# A helical minibinder against an abortive infection protein-like domain

The starting design was an 87-residue minibinder that laid helices 1 and 3 against its target, an abortive infection protein-like C-terminal domain-containing protein from Gammaproteobacteria.

Target sequence: MGEADLGAFVSICCEEMMRRKADVVEELERVLSRIGWKFSGTTLIPVDIFDVADLASIPEQARADIQKASSRLRDGDLSGALSAACGALDSVTADIYSICNLGDPNKASFQERVKRSVDALNVKSRLVQELVDIGWSEADYKPLANNLEGSLNQAAFVMQKLRSDMGDVHGTKPVINALVYDSIKWSALLLRALALH

Starting binder sequence: QSLREIIRDYQSVISRLVRLIDSADDLSDEELERKADRAFREFSALLDHQERRGSGNSFGQAFLVVFKMLLKVLKDLFRDIRRRRRR

Co-folded model of the target and the binder:
């Protein structure tokens, strides 16, 4: 049943190749690195999931945490990568709570902090204005803006659940590589949405 | 095609090639070449099909790279077997 996971099957194939032709590993790693992948042990992981433009689009105080998340993912520390990505949002939402006078962020859940920060920065209404400025009708921009706002809130819920259930020391569930990767990407999306203009 | 079906297809052809390598001495030259040729054609067809359809993401591209390298390694191993048997 472990062979049902494509990643696990790839690892078995790589072990067999190394056993039979050890020098192939260097060539394989060279080719994979060109497309942003490397091995952590026998596990395939993304190497650089954010480029300069991605990092420039997020708040400066969060960039170190996002780079830490990327580095931990690259090194195979999946739980630590997830925690760093969530920590970036903890930092940014704390700043927004202070700037916008929203109260004590330590009394709110991760999802609540994100939702209130999105509301306080008028993220939806700013998107609506941009769409109006380029000629979208209300029939088109209203459902888009509402669903974008909803998707940000749901992404925060998923990240909160994953951190709680797959966290470093006290997580109760196995770590799922693809969800950690997706959560790191979602963190950048949320951070960009929460960037002050 | 489900992820499980994809794994099963690659596992089937890879397993056959590995078994042929490990039991080559039990087969005649003609039987070994015929079975190996068929299996390599099947492996190449799987790779060609996957490449034409595209992965849709970089994770799928990475798997394609690994399987292409595996095909190359297996072909090299069979070439070594052929060289040894000509003696």
């Amino acid at each position: 049943m472990g062979e049902a996971d494509l990643g696990a099957f790839v690892s078995i194939c790589c072990e067999e190749m190394m056993r039979r032709k050890a020098d192939v590993v260097e060539e394989l790693e060279r080719v994979l690195s060109r497309i942003g992948w490397k091995f952590s042990g026998t596990t395939l992981i993304p190497v650089d999931i954010f480029d300069v433009a991605d990092l420039a689009s997020i708040p400066e105080q969060a960039r170190a945490d996002i780079q830490k998340a990327s580095s931990r993912l690259r090194d195979g520390d999946l739980s630590g990568a997830l925690s760093a990505a969530c920590g970036a949002l903890d930092s940014v939402t704390a700043d927004i709570y202070s700037i916008c006078n929203l109260g004590d962020p330590n009394k709110a859940s991760f999802q609540e902090r994100v939702k209130r920060s999105v509301d306080a920065l008028n993220v939806k209404s700013r998107l609506v204005q941009e769409l109006v400025d380029i000629g979208w009708s209300e029939a088109d921009y209203k459902p888009l803006a509402n669903n974008l706002e909803g998707s940000l809130n749901q992404a925060a819920f998923v990240m909160q659940k994953l951190r709680s259930d797959m966290g470093d020391v006290h997580g109760t569930k196995p770590v799922i590589n693809a969800l950690v990767y997706d959560s790191i990407k979602w963190s950048a999306l949320l951070l960009r949405a929460l960037a002050l203009h | 095609q489900s992820l499980r079906e994809i794994i099963r297809d690659y596992q089937s052809v890879i397993s056959r090639l590995v078994r042929l390598i490990d039991s080559a001495d039990d087969l005649s030259d003609e039987e070994l070449e015929r079975k190996a040729d068929r299996a390599f054609r099947e492996f190449s067809a799987l790779l060609d099909h996957q490449e034409r359809r595209g992965s849709g993401n970089s994770f799928g591209q990475a798997f394609l790279v690994v399987f292409k390298m595996l095909l190359k390694v297996l072909k090299d191993l069979f070439r070594d077997i052929r060289r040894r048997r000509r003696r």

Binder helix 1 ran past the target's Leu6 and Phe9, while helix 3 stretched from the target's Trp37 across a largely nonpolar surface to Met17 and Arg20. All structures and binding outcomes here were computed, and none came from an experiment.

## The Glu27 edge and the Phe9 patch

Trial 1 made Met69Tyr in helix 3, where methionine had touched the target's Met17, Val24, Glu27 and Leu28. The ranking was essentially unchanged. Tyrosine hydrogen-bonded to Glu27 and traded Met17 for Val31, perhaps an even exchange, and it was not kept.

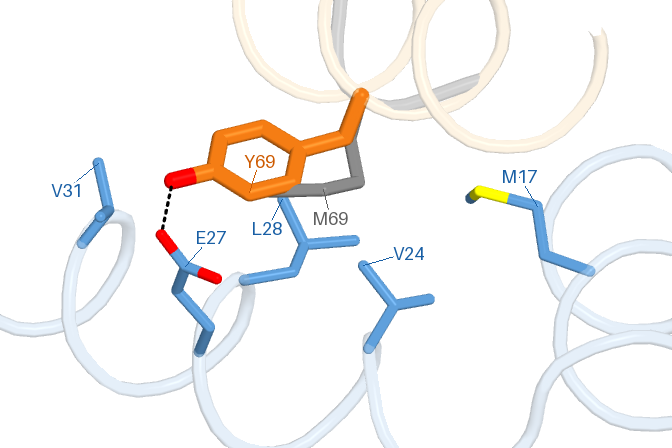
Met69Tyr near target Met17, Glu27 and Val31, with the old side chain gray, the new one orange and target residues blue. Each close-up shows one of several predicted models, with close polar atoms joined by dashes; some don't hold up in repeat predictions, and the text doesn't count them.

Trial 2 introduced Tyr10Arg in helix 1, replacing a ring that lay against the target's Phe9. The design ranked worse. It could not be placed reliably on the target, so any explanation is tentative, but charged arginine may have been a poor substitute for aromatic packing.

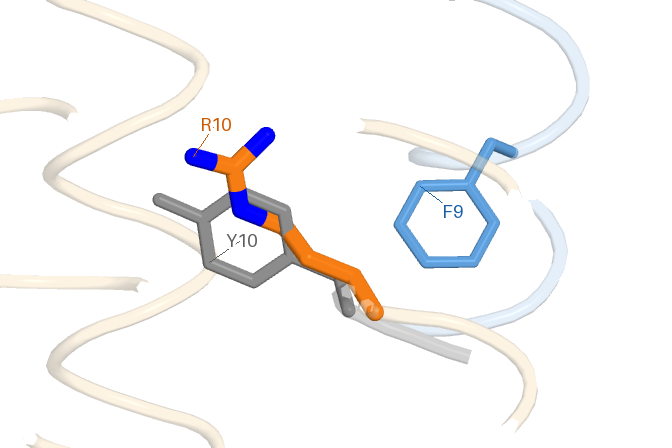
Tyr10Arg with target Phe9.

Trial 3 tested Gln11Asp at a neighboring position that also touched the target's Phe9. Predicted binding held steady. Aspartate preserved that contact, and the starting design remained the best design so far.

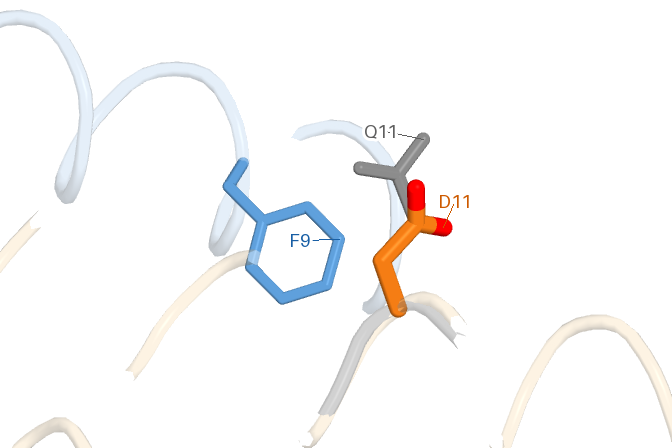
Gln11Asp beside target Phe9.

## Central helix 3 and the start of helix 1

Trial 4 combined Phe63Glu, Val65Ile and Leu70Lys. On the target, Phe63 had touched Leu6, Gly7, Val10 and Leu44; Val65 had met Val31 and Leu32; and Leu70 had covered Cys13 and Met17. The combination ranked about the same and was set aside. Glu63 and Lys70 formed salt bridges with the target's Arg74 and Glu16, respectively, and Ile65 reached its Ile35. These gains may have offset lost nonpolar packing.

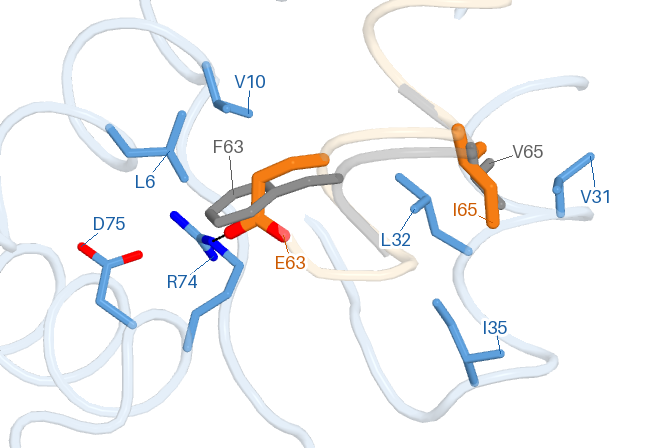
Phe63Glu and Val65Ile near target Leu6, Val10, Ile35 and Arg74.

Trial 5 paired Leu3Asn, at a contact with the target's Leu6, with Leu70Met, over its Cys13 and Met17. The pair was predicted to boost binding and was carried forward. Asn3 still touched Leu6, while Met70 lay against the target's Glu16 and Met17. Flexible methionine may have fitted this surface more easily, though neither mutation was tested alone.

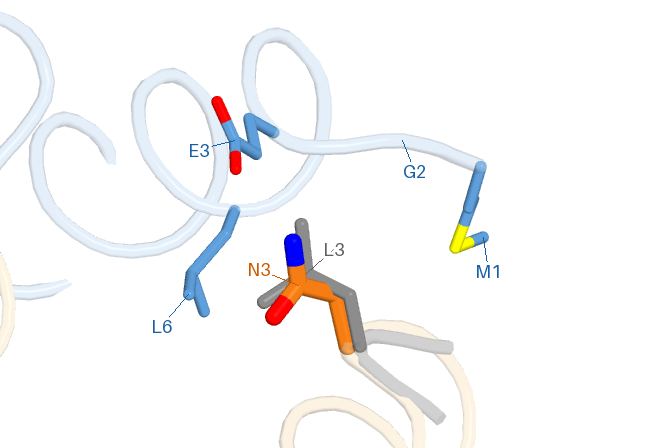
Leu3Asn beside target Gly2, Glu3 and Leu6.

Trial 6 repeated Gln11Asp, at the contact with the target's Phe9, on this updated binder. It ranked far better, and Asp11 was retained. Aspartate still touched Phe9, while binder Ile6 and Ile7 gained contacts with the target's Leu6 and Ala4, respectively. Helix 1 may have settled differently, but these small shifts hardly explain the large gain. The contrast with trial 3 suggests that the surrounding sequence mattered.

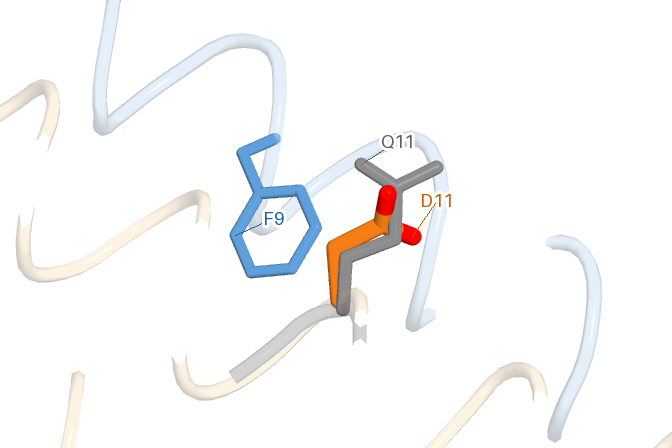
Gln11Asp next to target Phe9.

## Helix 3 over Val24 and Leu28

Trial 7 brought together Val18Ala, Met69Tyr and Lys72Arg. Val18 had only grazed the target's Glu16 and Arg20, Met69 had rested on its Met17, Val24, Glu27 and Leu28, and Lys72 had formed a salt bridge with Glu27. This version ranked better and became the best design so far. Ala18 remained peripheral, Arg72 had no persistent partner, and Tyr69 hydrogen-bonded to Glu27. Elsewhere, binder Asn3 bonded to the target's Gly2 backbone, and binder Asn57 and Phe59 engaged its Glu3. The benefit could not be assigned to any single mutation.

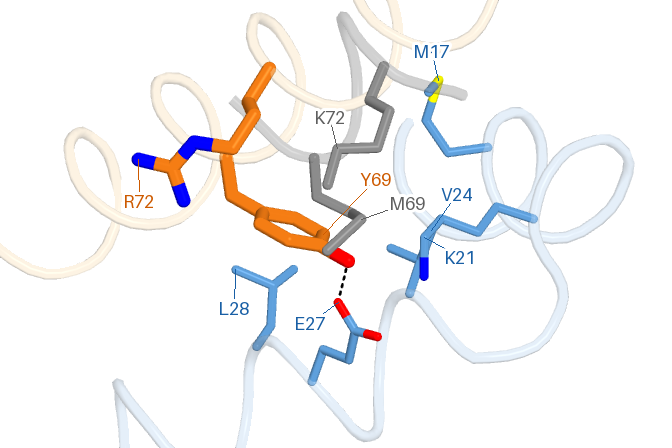
Met69Tyr and Lys72Arg near target Val24, Glu27 and Leu28.

Trial 8 applied Val66Thr and Tyr69Trp. Val66 had nestled against the target's Val10 and Leu28, and Tyr69 had touched its Val24 and Leu28 while bonding to Glu27. Together they were predicted to diminish binding sharply. Thr66 made only glancing contacts, and Trp69 exchanged the Glu27 bond for one to the Val24 backbone. A polar hydroxyl in a greasy site, a bulkier ring, or both could have been responsible.

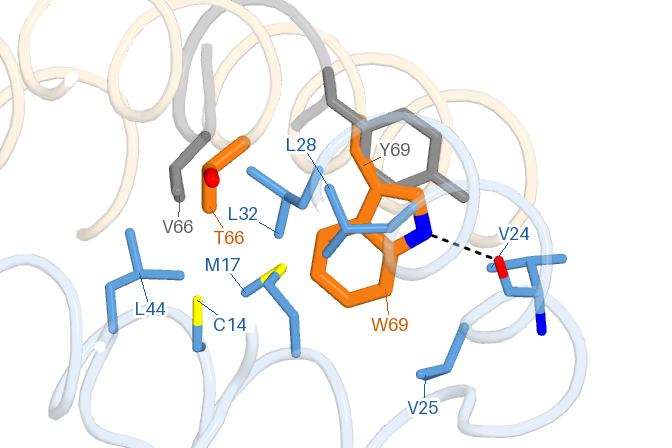
Val66Thr and Tyr69Trp among target Cys14, Met17, Val24 and Leu28.

## The Trp37 pocket and the face beside Cys13

Trial 9 made Gln1Met and Phe59Met. Gln1 had no lasting contact, whereas Phe59 sat in a pocket formed by the target's Glu3, Leu6, Gly7, Trp37 and Leu44. The result ranked worse. Met1 stayed unengaged and Met59 reached only Trp37, suggesting that the missing ring was the problem.

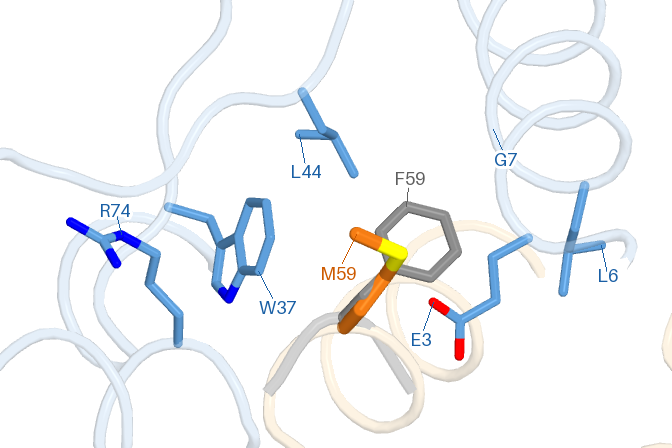
Phe59Met among target Glu3, Leu6, Trp37 and Leu44.

Trial 10 joined Gly56Ser, in a loop that brushed the target's Asp75, with Phe67Tyr, whose original ring covered its Phe9, Val10 and Cys13. A far worse ranking followed. Ser56 found no stable partner, and Tyr67 kept only Phe9. The added hydroxyl may have been awkward to bury, or the loop may have needed glycine's flexibility.

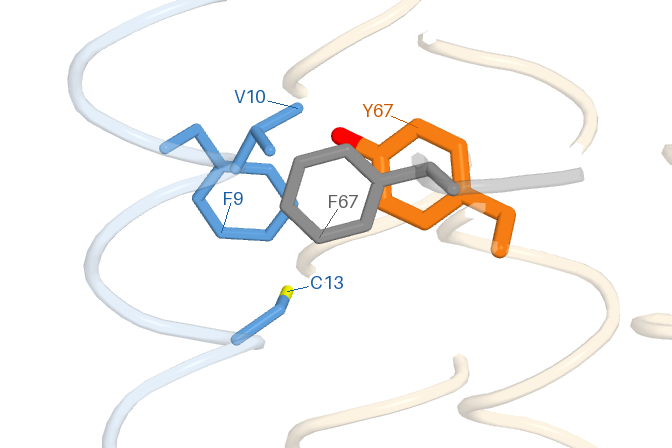
Phe67Tyr near target Phe9, Val10 and Cys13.

Trial 11 tested Met70Lys and Leu77Glu. By then Met70 lay on the target's Cys13, Cys14 and Met17, and Leu77 leaned on its Arg20. These mutations were predicted to diminish binding. Lys70 retained only Met17, and Glu77 formed a salt bridge with Arg20 as binder Asp22 lost its own. Lost packing may have gone uncompensated because Lys70 lacked the bridge to target Glu16 seen in trial 4.

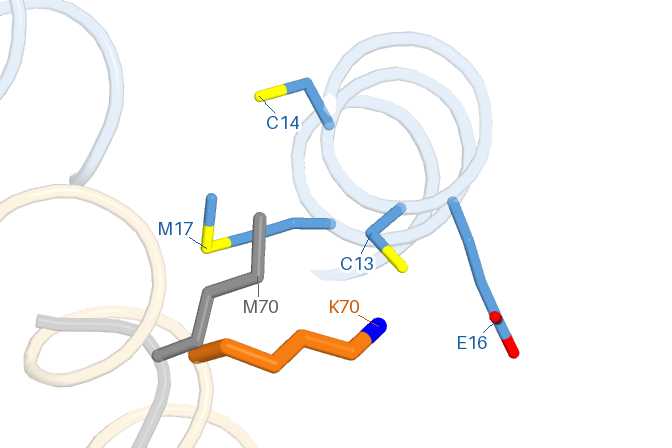
Met70Lys near target Cys13, Cys14, Glu16 and Met17.

Trial 12 made Phe59Leu alone, replacing the ring in the target's Trp37 pocket. The mutant ranked worse. Leucine touched the target's Glu3 and Trp37 but missed Leu6, Gly7 and Leu44, and binder Phe67 and Met70 both lost target Cys13. A smaller side chain probably underfilled the pocket and altered how helix 3 sat.

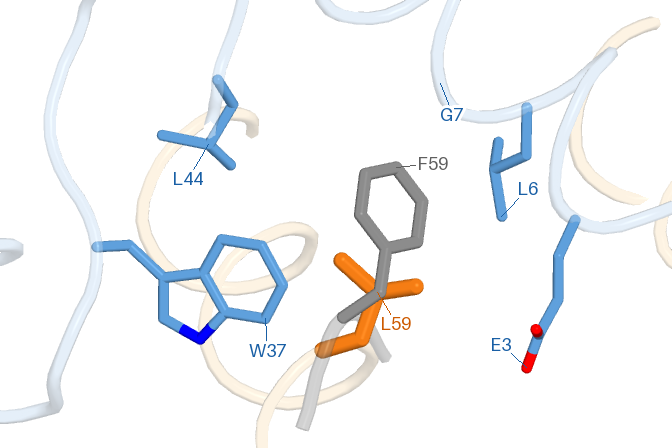
Phe59Leu among target Glu3, Leu6, Gly7, Trp37 and Leu44.

Trial 13 combined Phe59Leu, in the same pocket, with Ile7Phe, where isoleucine had touched the target's Asp5, Leu6 and Phe9. This pairing ranked far worse. Leu59 again reached only Glu3 and Trp37, Phe7 lost Asp5, and binder Tyr10 left Phe9. The extra bulk at position 7 may have disturbed helix 1, compounding the leucine's cost.

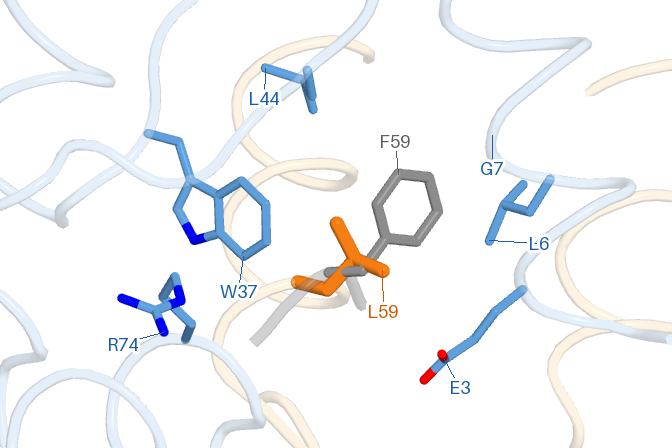
Phe59Leu near target Glu3, Trp37, Leu44 and Arg74.

Trial 14 introduced Asn57Tyr and Phe59Lys, replacing a loop residue hydrogen-bonded to the target's Glu3 and the ring beside its Trp37. The pair was predicted to diminish binding greatly. No dependable binding arrangement emerged. Placing a charge in a mostly nonpolar pocket was a plausible cause, although replacing Asn57 could also have contributed.

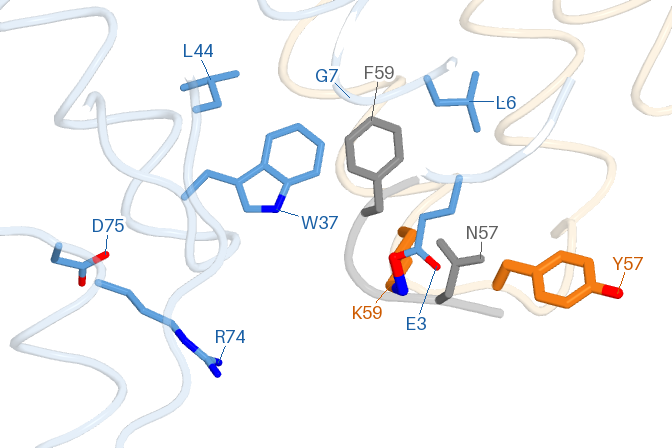
Asn57Tyr and Phe59Lys with target Glu3, Trp37, Arg74 and Asp75.

Trial 15 isolated Phe59Met, again removing the ring from among the target's Glu3, Leu6, Gly7, Trp37 and Leu44. It ranked far worse. Methionine kept only Glu3 and Trp37, and binder Phe67 lost target Cys13. Like leucine, it apparently could not replace a broad aromatic face. The contacts did not explain why the drop exceeded that in trial 9.

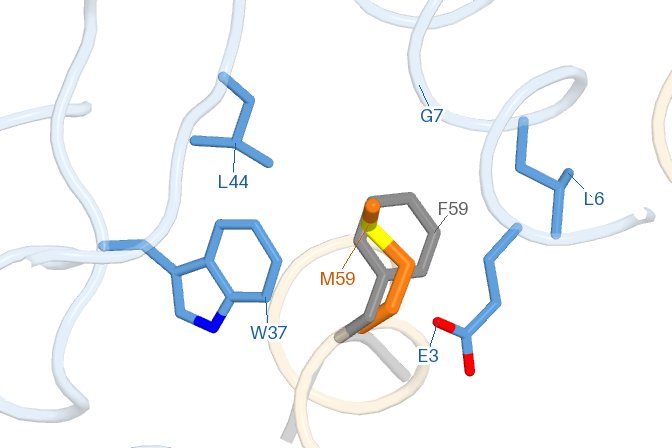
Phe59Met beside target Glu3, Leu6, Gly7, Trp37 and Leu44.

## The whole interface

The overall best design came from trial 7 and carried Leu3Asn, Gln11Asp, Val18Ala, Met69Tyr, Leu70Met and Lys72Arg. It ranked far better than the start, with a confidently predicted interface.

Final binder sequence: QSNREIIRDYDSVISRLARLIDSADDLSDEELERKADRAFREFSALLDHQERRGSGNSFGQAFLVVFKYMLRVLKDLFRDIRRRRRR

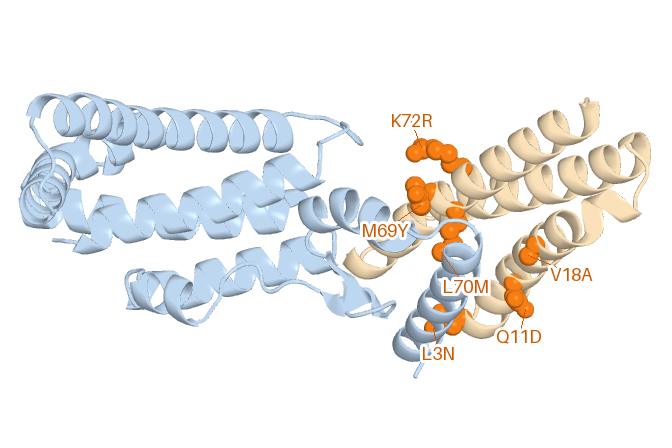
The final complex, with the target pale blue, the binder pale orange and side chains that differ from the start as orange spheres.

The predictions favored phenylalanine at binder position 59, against the target's Trp37 and Leu44; every design that replaced it ranked worse. Around the target's Phe9, they favored aromatic Tyr10 over arginine, and Asp11 once Asn3 and Met70 were present.

Evidence from combined mutations was less direct. It supported keeping binder Ile7, Val66, Phe67 and Met70 nonpolar and no bulkier, with Tyr69 offering both packing and a hydrogen bond to the target's Glu27. The changes to avoid, by these predictions, were shrinking or charging position 59 and adding hydroxyls at 66 or 67. Trading nonpolar contacts for salt bridges brought no predicted gain.